# Side-chain replacements in a nanobody against a Brevundimonas head-tail connector protein

The target is a head-tail connector protein from Brevundimonas, or possibly one domain of it.

Target sequence: MVLVTLAQAKAHLRLIEDDEDTYVEGLIAAATEHIETVCGPEFEEASSAQHYAALLMIGQWFDNRDEAVIPPAANALLRPFMLAF

Starting nanobody, numbered sequentially along the chain rather than by an antibody scheme: QVQLVESGGGLVQPGGSLRLSCAASGFTFSDYSMTWVRQAPGKGPEWIATIIPNGFKIYDDSTKGRFTISRDNAKNTLYLQMTSLKPEDTALYYCAKVEKRYDGGIRYRIYYRGPGTQVTVSS

Predicted complex (target, then binder):
Amino acid sequence: MVLVTLAQAKAHLRLIEDDEDTYVEGLIAAATEHIETVCGPEFEEASSAQHYAALLMIGQWFDNRDEAVIPPAANALLRPFMLAF
Amino acid sequence: QVQLVESGGGLVQPGGSLRLSCAASGFTFSDYSMTWVRQAPGKGPEWIATIIPNGFKIYDDSTKGRFTISRDNAKNTLYLQMTSLKPEDTALYYCAKVEKRYDGGIRYRIYYRGPGTQVTVSS
């Protein structure tokens, strides 16, 4: 499932150049993996809340590359979809 | 078949440290993201951290700077290094693997977890 395209992530990050594309793709993959791990399955599409939560994570991690921590706002958006393990 | 077995829990004083281990078998360990989850008495499960196959590590804000997830693919083992432990960290800690499947054109997820290892932080 594609929660965020590269173009959407770059627009969110205000990136025009391609020199960080591989890094941003890695952030997209990490955000997608997290949401797919903690949220219940959607049958065909991500919700707007999951999409926006992914953008918040990507933005936070792009700006803070030392440690990928889930922003509290992203957790708030995801909470209605989270499953018990 | 998939098996996950946690170890390393125990009783520790506030401010202490523990390293948890999760021994994995029955799947190609290096291909999958691995996750630590905890559950305190009377509470729902709480996601803590995930490490994905390329080594990227993702953490919940509640344990920021105190917990470190890592893996050793050669040993099929997942780790959680916990430091600066607080009474609020008292919980059953377990590792989990999410398997994505397609059946009849429908995507779904299977969650595998171990029995857990108890961590108790008390004066």

All structures here are computed rather than measured, so read every effect on binding as a prediction.

## R109Y

In simulations of the complex, the R109Y variant binds more favorably than the starting nanobody. In CDR3, Arg109 lies against the target's Glu36 and Pro41 and hydrogen-bonds to the Glu36 backbone. Tyr109 rests on Glu36 and Gly40 and bonds to the glutamate's side chain instead.

Nearby, binder Arg107 gains contact with target Phe43 and a salt bridge to Glu45, which may help offset some packing lost around target Ala30 and Glu33. This variant becomes the template, the design on which further replacements are made.

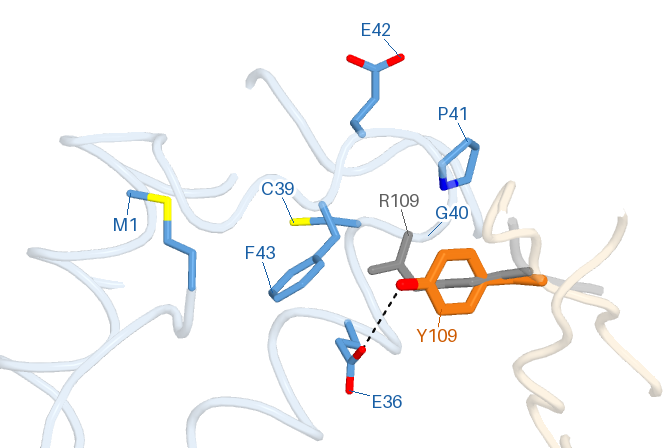
R109Y, with the old side chain in gray, the new one in orange and target residues, including Glu36, Gly40 and Pro41, in blue. Dashes in these pictures mark polar contacts in a single prediction; the text counts only contacts that most of the models share.

## P53D/V98I

Following P53D/V98I, predicted binding to the target is enhanced. Neither proline nor aspartate at CDR2 position 53 touches the target consistently. In CDR3, Ile98 meets target Thr37 and Phe85 just as valine does, and elsewhere binder Ile52 regains contact with target Glu33. The larger isoleucine may fill its space better, but the two replacements' effects cannot be separated. Both enter the template.

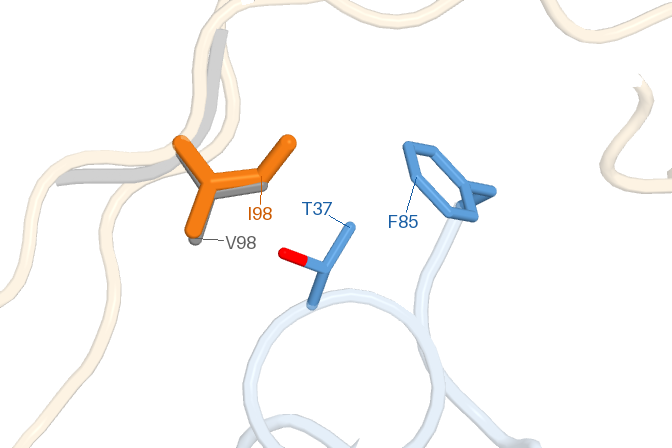
V98I beside target Thr37 and Phe85.

## F56W

Frankly, the F56W variant looks like a large step backward in predicted binding. Phe56 in CDR2 sits on a hydrophobic patch formed by the target's Ala30, Trp61 and Ala68. Tryptophan keeps these partners and also reaches Leu27, so the contacts alone do not explain the loss. The bulkier ring may simply fit less comfortably. The template keeps Phe56.

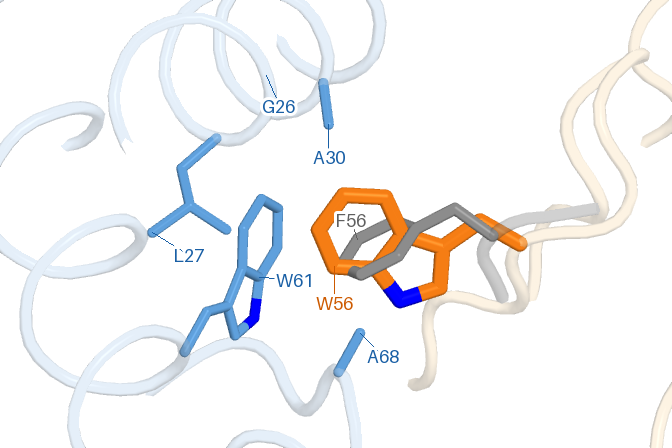
F56W among target Leu27, Ala30, Trp61 and Ala68.

## I52L/K100R

Modeled with the target, the I52L/K100R variant binds more favorably than the template. In CDR2, Leu52 retains isoleucine's contact with target Glu33 and adds Ala30. In CDR3, Arg100 preserves lysine's salt bridge to target Glu36. Leucine's different branching may suit the helix surface, although arginine could equally contribute. Both replacements are carried forward.

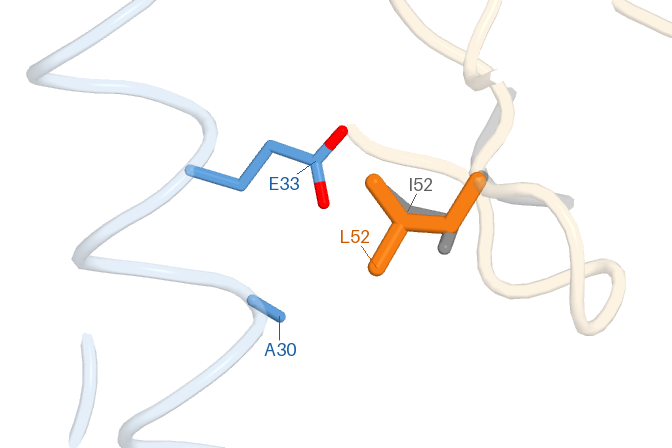
I52L next to target Ala30 and Glu33.

## S33Y

With S33Y, predicted binding is sharply reduced. The binder's Ser33, in CDR1, hydrogen-bonds to the target's Glu33. The variant cannot be placed reliably on the target, so its contacts are unknown. Tyrosine also has a hydroxyl, but its ring plausibly needs more room than this spot against the helix allows. Ser33 stays.

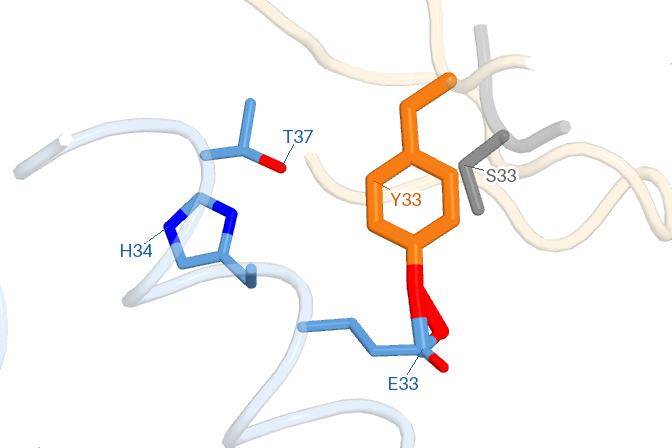
S33Y with target Glu33, His34 and Thr37.

## I58Y/Y59L

The I58Y/Y59L variant looks like a step backward in the predictions. In CDR2, Tyr58 keeps isoleucine's contacts with target Trp61 and Ile70, adds Ala68 and hydrogen-bonds to His34. Leu59 maintains the backbone pairing with target Ala68 and Ile70 but gives up tyrosine's contact with Glu67.

Binder Trp47, Leu52 and Tyr111 also lose interactions, suggesting that the local gains come at a cost to the wider fit. Neither replacement is kept.

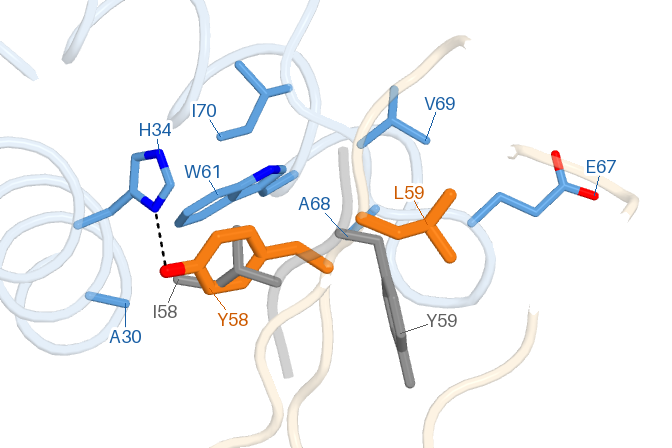
I58Y/Y59L near target His34, Trp61, Glu67, Ala68 and Ile70.

## F56Y/K57I

In simulations, the F56Y/K57I variant binds far less favorably than the template. Binder Phe56 covers target Leu27, Ala30, Trp61 and Ala68, while its neighbor Lys57 only grazes Ala68. No dependable arrangement emerges for the variant. A hydroxyl may be unwelcome on that nonpolar patch, but losing the lysine could also matter. The template is unchanged.

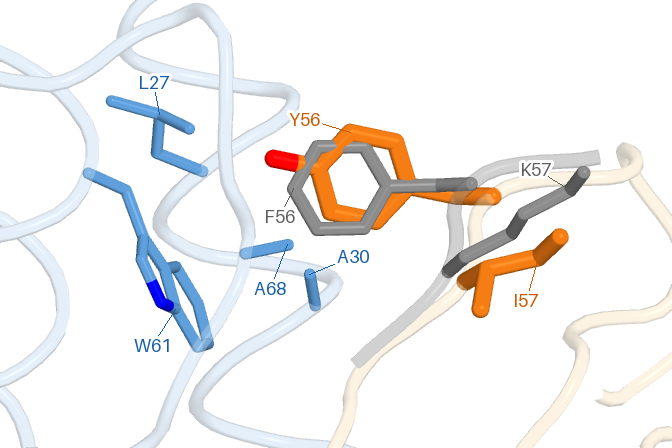
F56Y/K57I with target Leu27, Ala30, Trp61 and Ala68.

## L52Y/Y111A

Following L52Y/Y111A, computed binding falls steeply. Tyr111 in CDR3 lies against target Gly40, Ala84 and Phe85 and hydrogen-bonds to the Gly40 backbone, whereas alanine reaches only Ala84. Tyr52 keeps leucine's contact with target Glu33 but not Ala30.

Binder Ser33 also loses its hydrogen bond, and Phe56 parts from target Ala30 and Trp61. Adding bulk at one site while removing it at another may shift the whole nanobody. The pair is set aside.

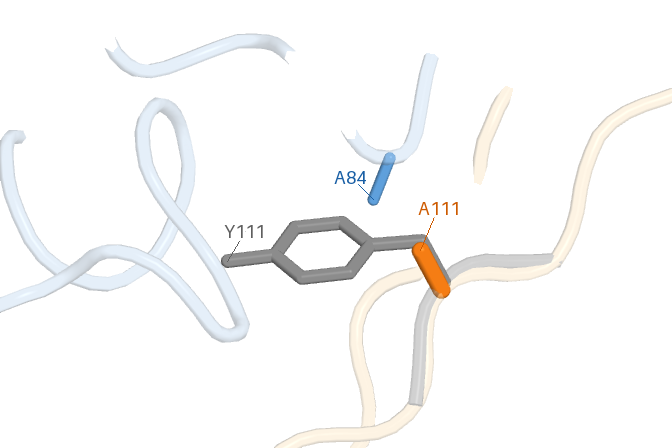
Y111A near target Ala84, with the old binder laid onto the new pose.

## L52V/Y109F

On the predictions, L52V/Y109F looks like a major setback. In the template, Leu52 touches target Ala30 and Glu33, and Tyr109 hydrogen-bonds to target Glu36. Valine shortens the first side chain, and phenylalanine removes the hydroxyl from the second. Either could hurt, but the modeled complex is too uncertain to show how. Neither is adopted.

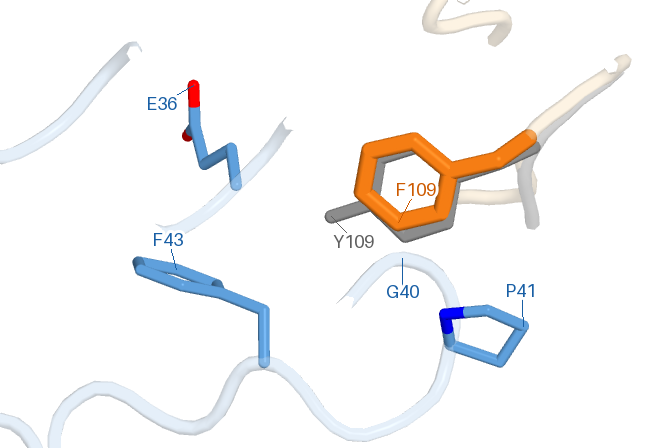
Y109F beside target Glu36, Gly40, Pro41 and Phe43.

## I98V/Y109F

In the modeled complex, the I98V/Y109F variant binds much less favorably than the template. Val98 still touches target Thr37, and Phe109 still rests on target Glu36, Gly40 and Pro41, but the hydrogen bond to Glu36 is gone. That makes the missing hydroxyl the likelier cause, though the smaller valine may share the blame. The template retains Ile98 and Tyr109.

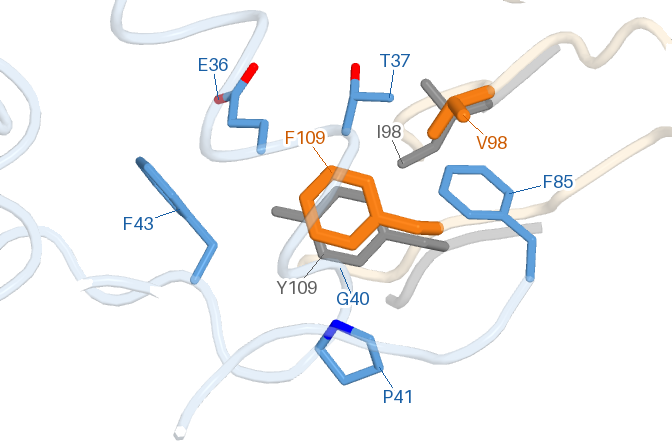
I98V/Y109F with target Glu36, Thr37, Gly40 and Pro41.

## R107K

After R107K, predicted binding is reduced. Arg107 in CDR3 leans on target Phe43 and forms a salt bridge with Glu45. Lysine leaves both and pairs with target Glu36, while binder Tyr111 loses its bond to the target's Gly40 backbone. Positive charge alone seems insufficient, perhaps because arginine's longer reach and flat end let it engage a ring and a carboxylate together. Arg107 remains.

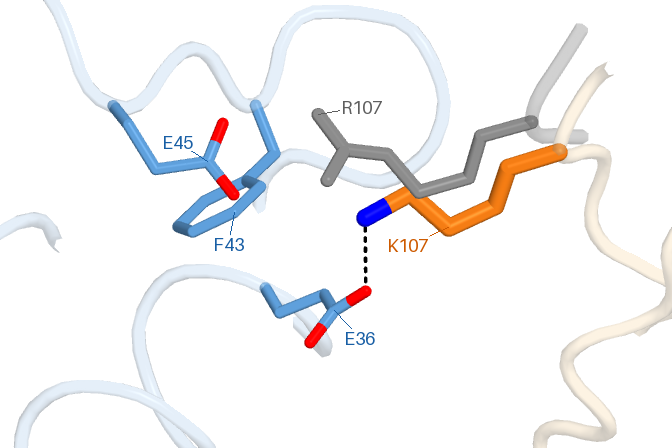
R107K among target Glu36, Phe43 and Glu45.

## L52Y/R107F

Honestly, L52Y/R107F looks like a long step backward in computed binding. Phenylalanine cannot reproduce the salt bridge from Arg107 to target Glu45, and tyrosine may crowd the place where Leu52 meets target Ala30 and Glu33. Both are inferences from chemistry, since the variant has no trustworthy bound structure. The template stands.

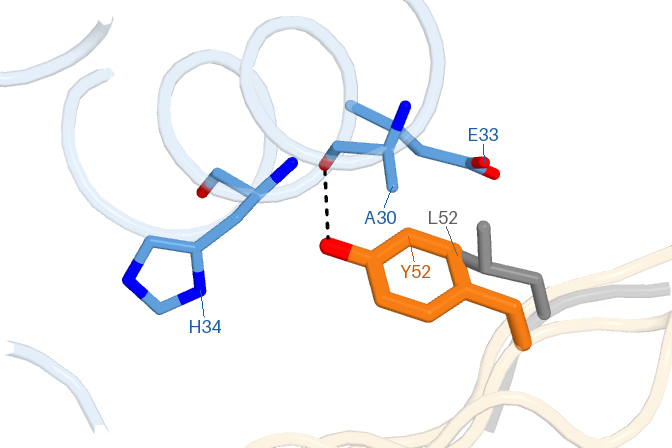
L52Y near target Ala30, Glu33 and His34.

## L52Y/I58A

Simulated with the target, the L52Y/I58A variant binds far less favorably than the template. Its position on the target is unresolved. Alanine is probably too short to replace Ile58 against target Trp61 and Ile70, and tyrosine may again be too large where Leu52 meets the helix. Neither effect is isolated, and neither replacement is retained.

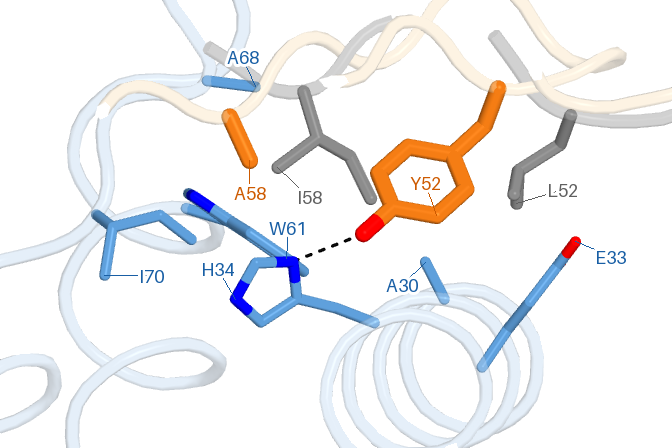
L52Y/I58A with target Ala30, Glu33, Trp61 and Ile70.

## R107L/Y109N

Following R107L/Y109N, binding is expected to be greatly reduced. Leu107 touches target Pro41 and makes a backbone hydrogen bond to Glu42, but arginine's hold on Phe43 and Glu45 disappears. Asn109 stays against target Pro41 and bonds to the Glu36 backbone, without tyrosine's packing against Glu36 and Gly40. Binder Tyr111 also loses its hydrogen bond. The shorter side chains seem unable to span this surface, and both are dropped.

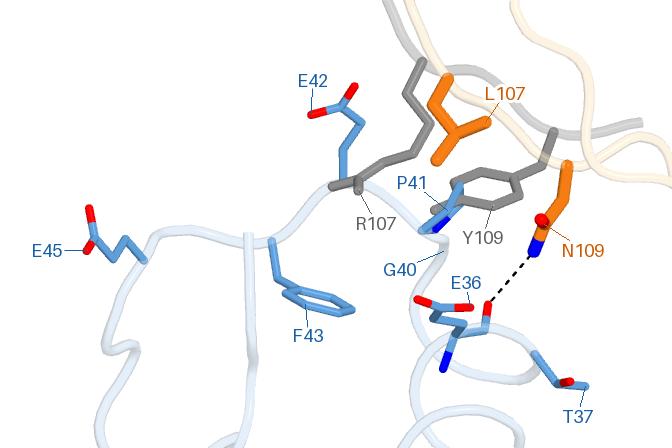
R107L/Y109N beside target Glu36, Pro41, Glu42, Phe43 and Glu45.

## I98V/Y111L

The I98V/Y111L variant looks like a wash in predicted binding. Val98 keeps the contact with target Thr37 and adds Leu83. Leu111 holds on to target Phe85 but lacks tyrosine's interactions with Gly40 and Ala84.

Elsewhere, binder Tyr94 gains a hydrogen bond to the target's Phe85 backbone, and binder Arg107 trades target Phe43 and Glu45 for Glu36. Gains and losses may roughly cancel. With no clear advantage, the variant does not displace the template.

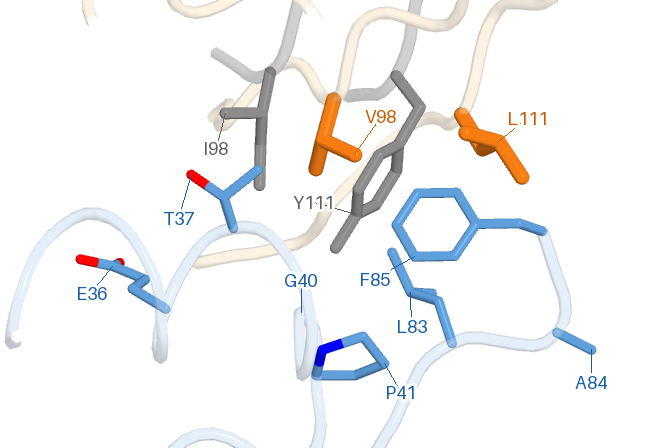
I98V/Y111L near target Thr37, Gly40, Leu83, Ala84 and Phe85.

## S33N/I98N

In simulations, the S33N/I98N variant binds much less favorably than the template and settles into no convincing orientation. Asparagine may not match the geometry of the bond from binder Ser33 to target Glu33. At position 98, it puts a polar amide where isoleucine offers a nonpolar surface to target Thr37. Either could explain the loss, and neither is carried forward.

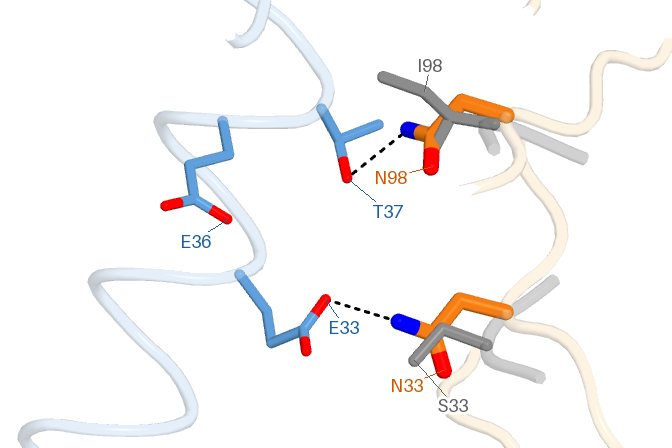
S33N/I98N with target Glu33, Glu36 and Thr37.

## Y109R

With Y109R, which restores the starting residue, predicted binding drops sharply. Arg109 hydrogen-bonds to the backbone of target Glu36 and Thr37 but loses the ring's packing against Glu36, Gly40 and Pro41. Binder Arg107 lets go of target Phe43 and Glu45, and Tyr111 loses its hydrogen bond, suggesting that Tyr109 helps position its CDR3 neighbors. A new salt bridge from binder Arg100 to target Glu33 does not compensate, so Tyr109 stays.

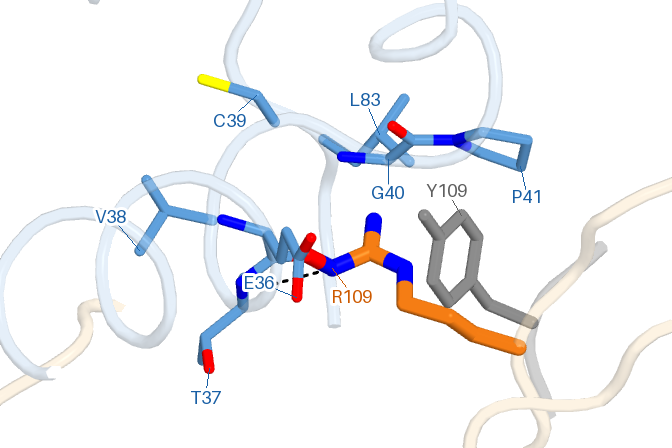
Y109R beside target Glu36, Thr37, Gly40 and Pro41.

## I58L

Frankly, I58L looks like a large setback for modeled binding. Binder Ile58 contacts target Trp61 and Ile70, whereas leucine keeps Trp61 but exchanges Ile70 for His34. Because the two side chains are the same size, shape is the likely issue: isoleucine branches closer to the backbone and may fit better against Ile70. The template keeps Ile58.

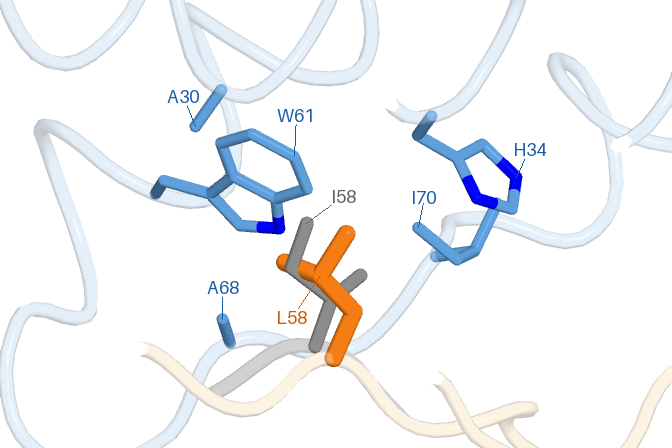
I58L among target His34, Trp61 and Ile70.

## I52L/P53D/V98I/K100R/R109Y

The best design of the series carries I52L/P53D/V98I/K100R/R109Y. It is predicted to bind far more favorably than the starting nanobody, and its interface is modeled with confidence.

Final sequence: QVQLVESGGGLVQPGGSLRLSCAASGFTFSDYSMTWVRQAPGKGPEWIATILDNGFKIYDDSTKGRFTISRDNAKNTLYLQMTSLKPEDTALYYCAKIERRYDGGIRYYIYYRGPGTQVTVSS

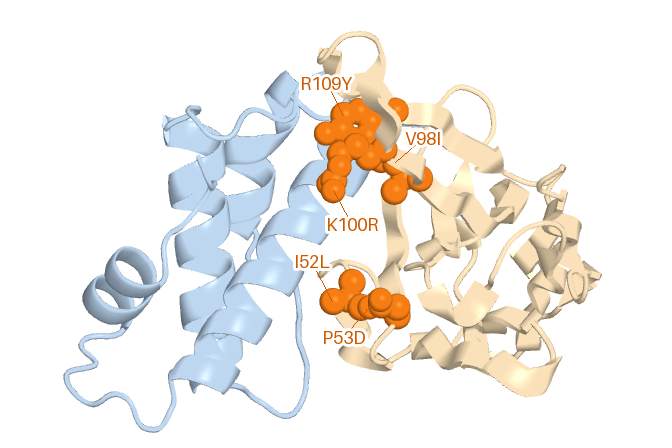
The whole final complex, with the target in pale blue, the binder in pale orange and the side chains that differ from the start as orange spheres.

## What this target wants from a binder

In CDR3, the predictions favor Tyr109, with its ring against target Gly40 and Pro41 and its hydroxyl bonded to Glu36. They also favor Arg107, which reaches target Phe43 and Glu45. Ile98 against target Thr37 and Arg100 against Glu36 belong to favorable pairs of replacements, though their individual contributions are unknown. Position 111 appears to suit a sizable side chain beside target Phe85, with leucine tolerated alongside Val98.

In CDR1 and CDR2, the predictions favor a close match of shape: a small hydrogen-bonding Ser33 facing target Glu33, Leu52 against the helix, and nonpolar Phe56 and Ile58 around target Trp61. The backbone of binder Tyr59 pairs with target Ala68 and Ile70. Framework contacts, including Trp47 against target His34, Val38 and Ile70, complete the interface but are not tested by replacement.

The predictions argue against tyrosine at 33, tryptophan at 56, leucine at 58, lysine at 107 and arginine at 109. Variants with Tyr52 or Phe109 also fare very poorly, although each carries a second replacement. On this surface, neither chemical similarity nor an added contact guarantees that predicted binding is preserved.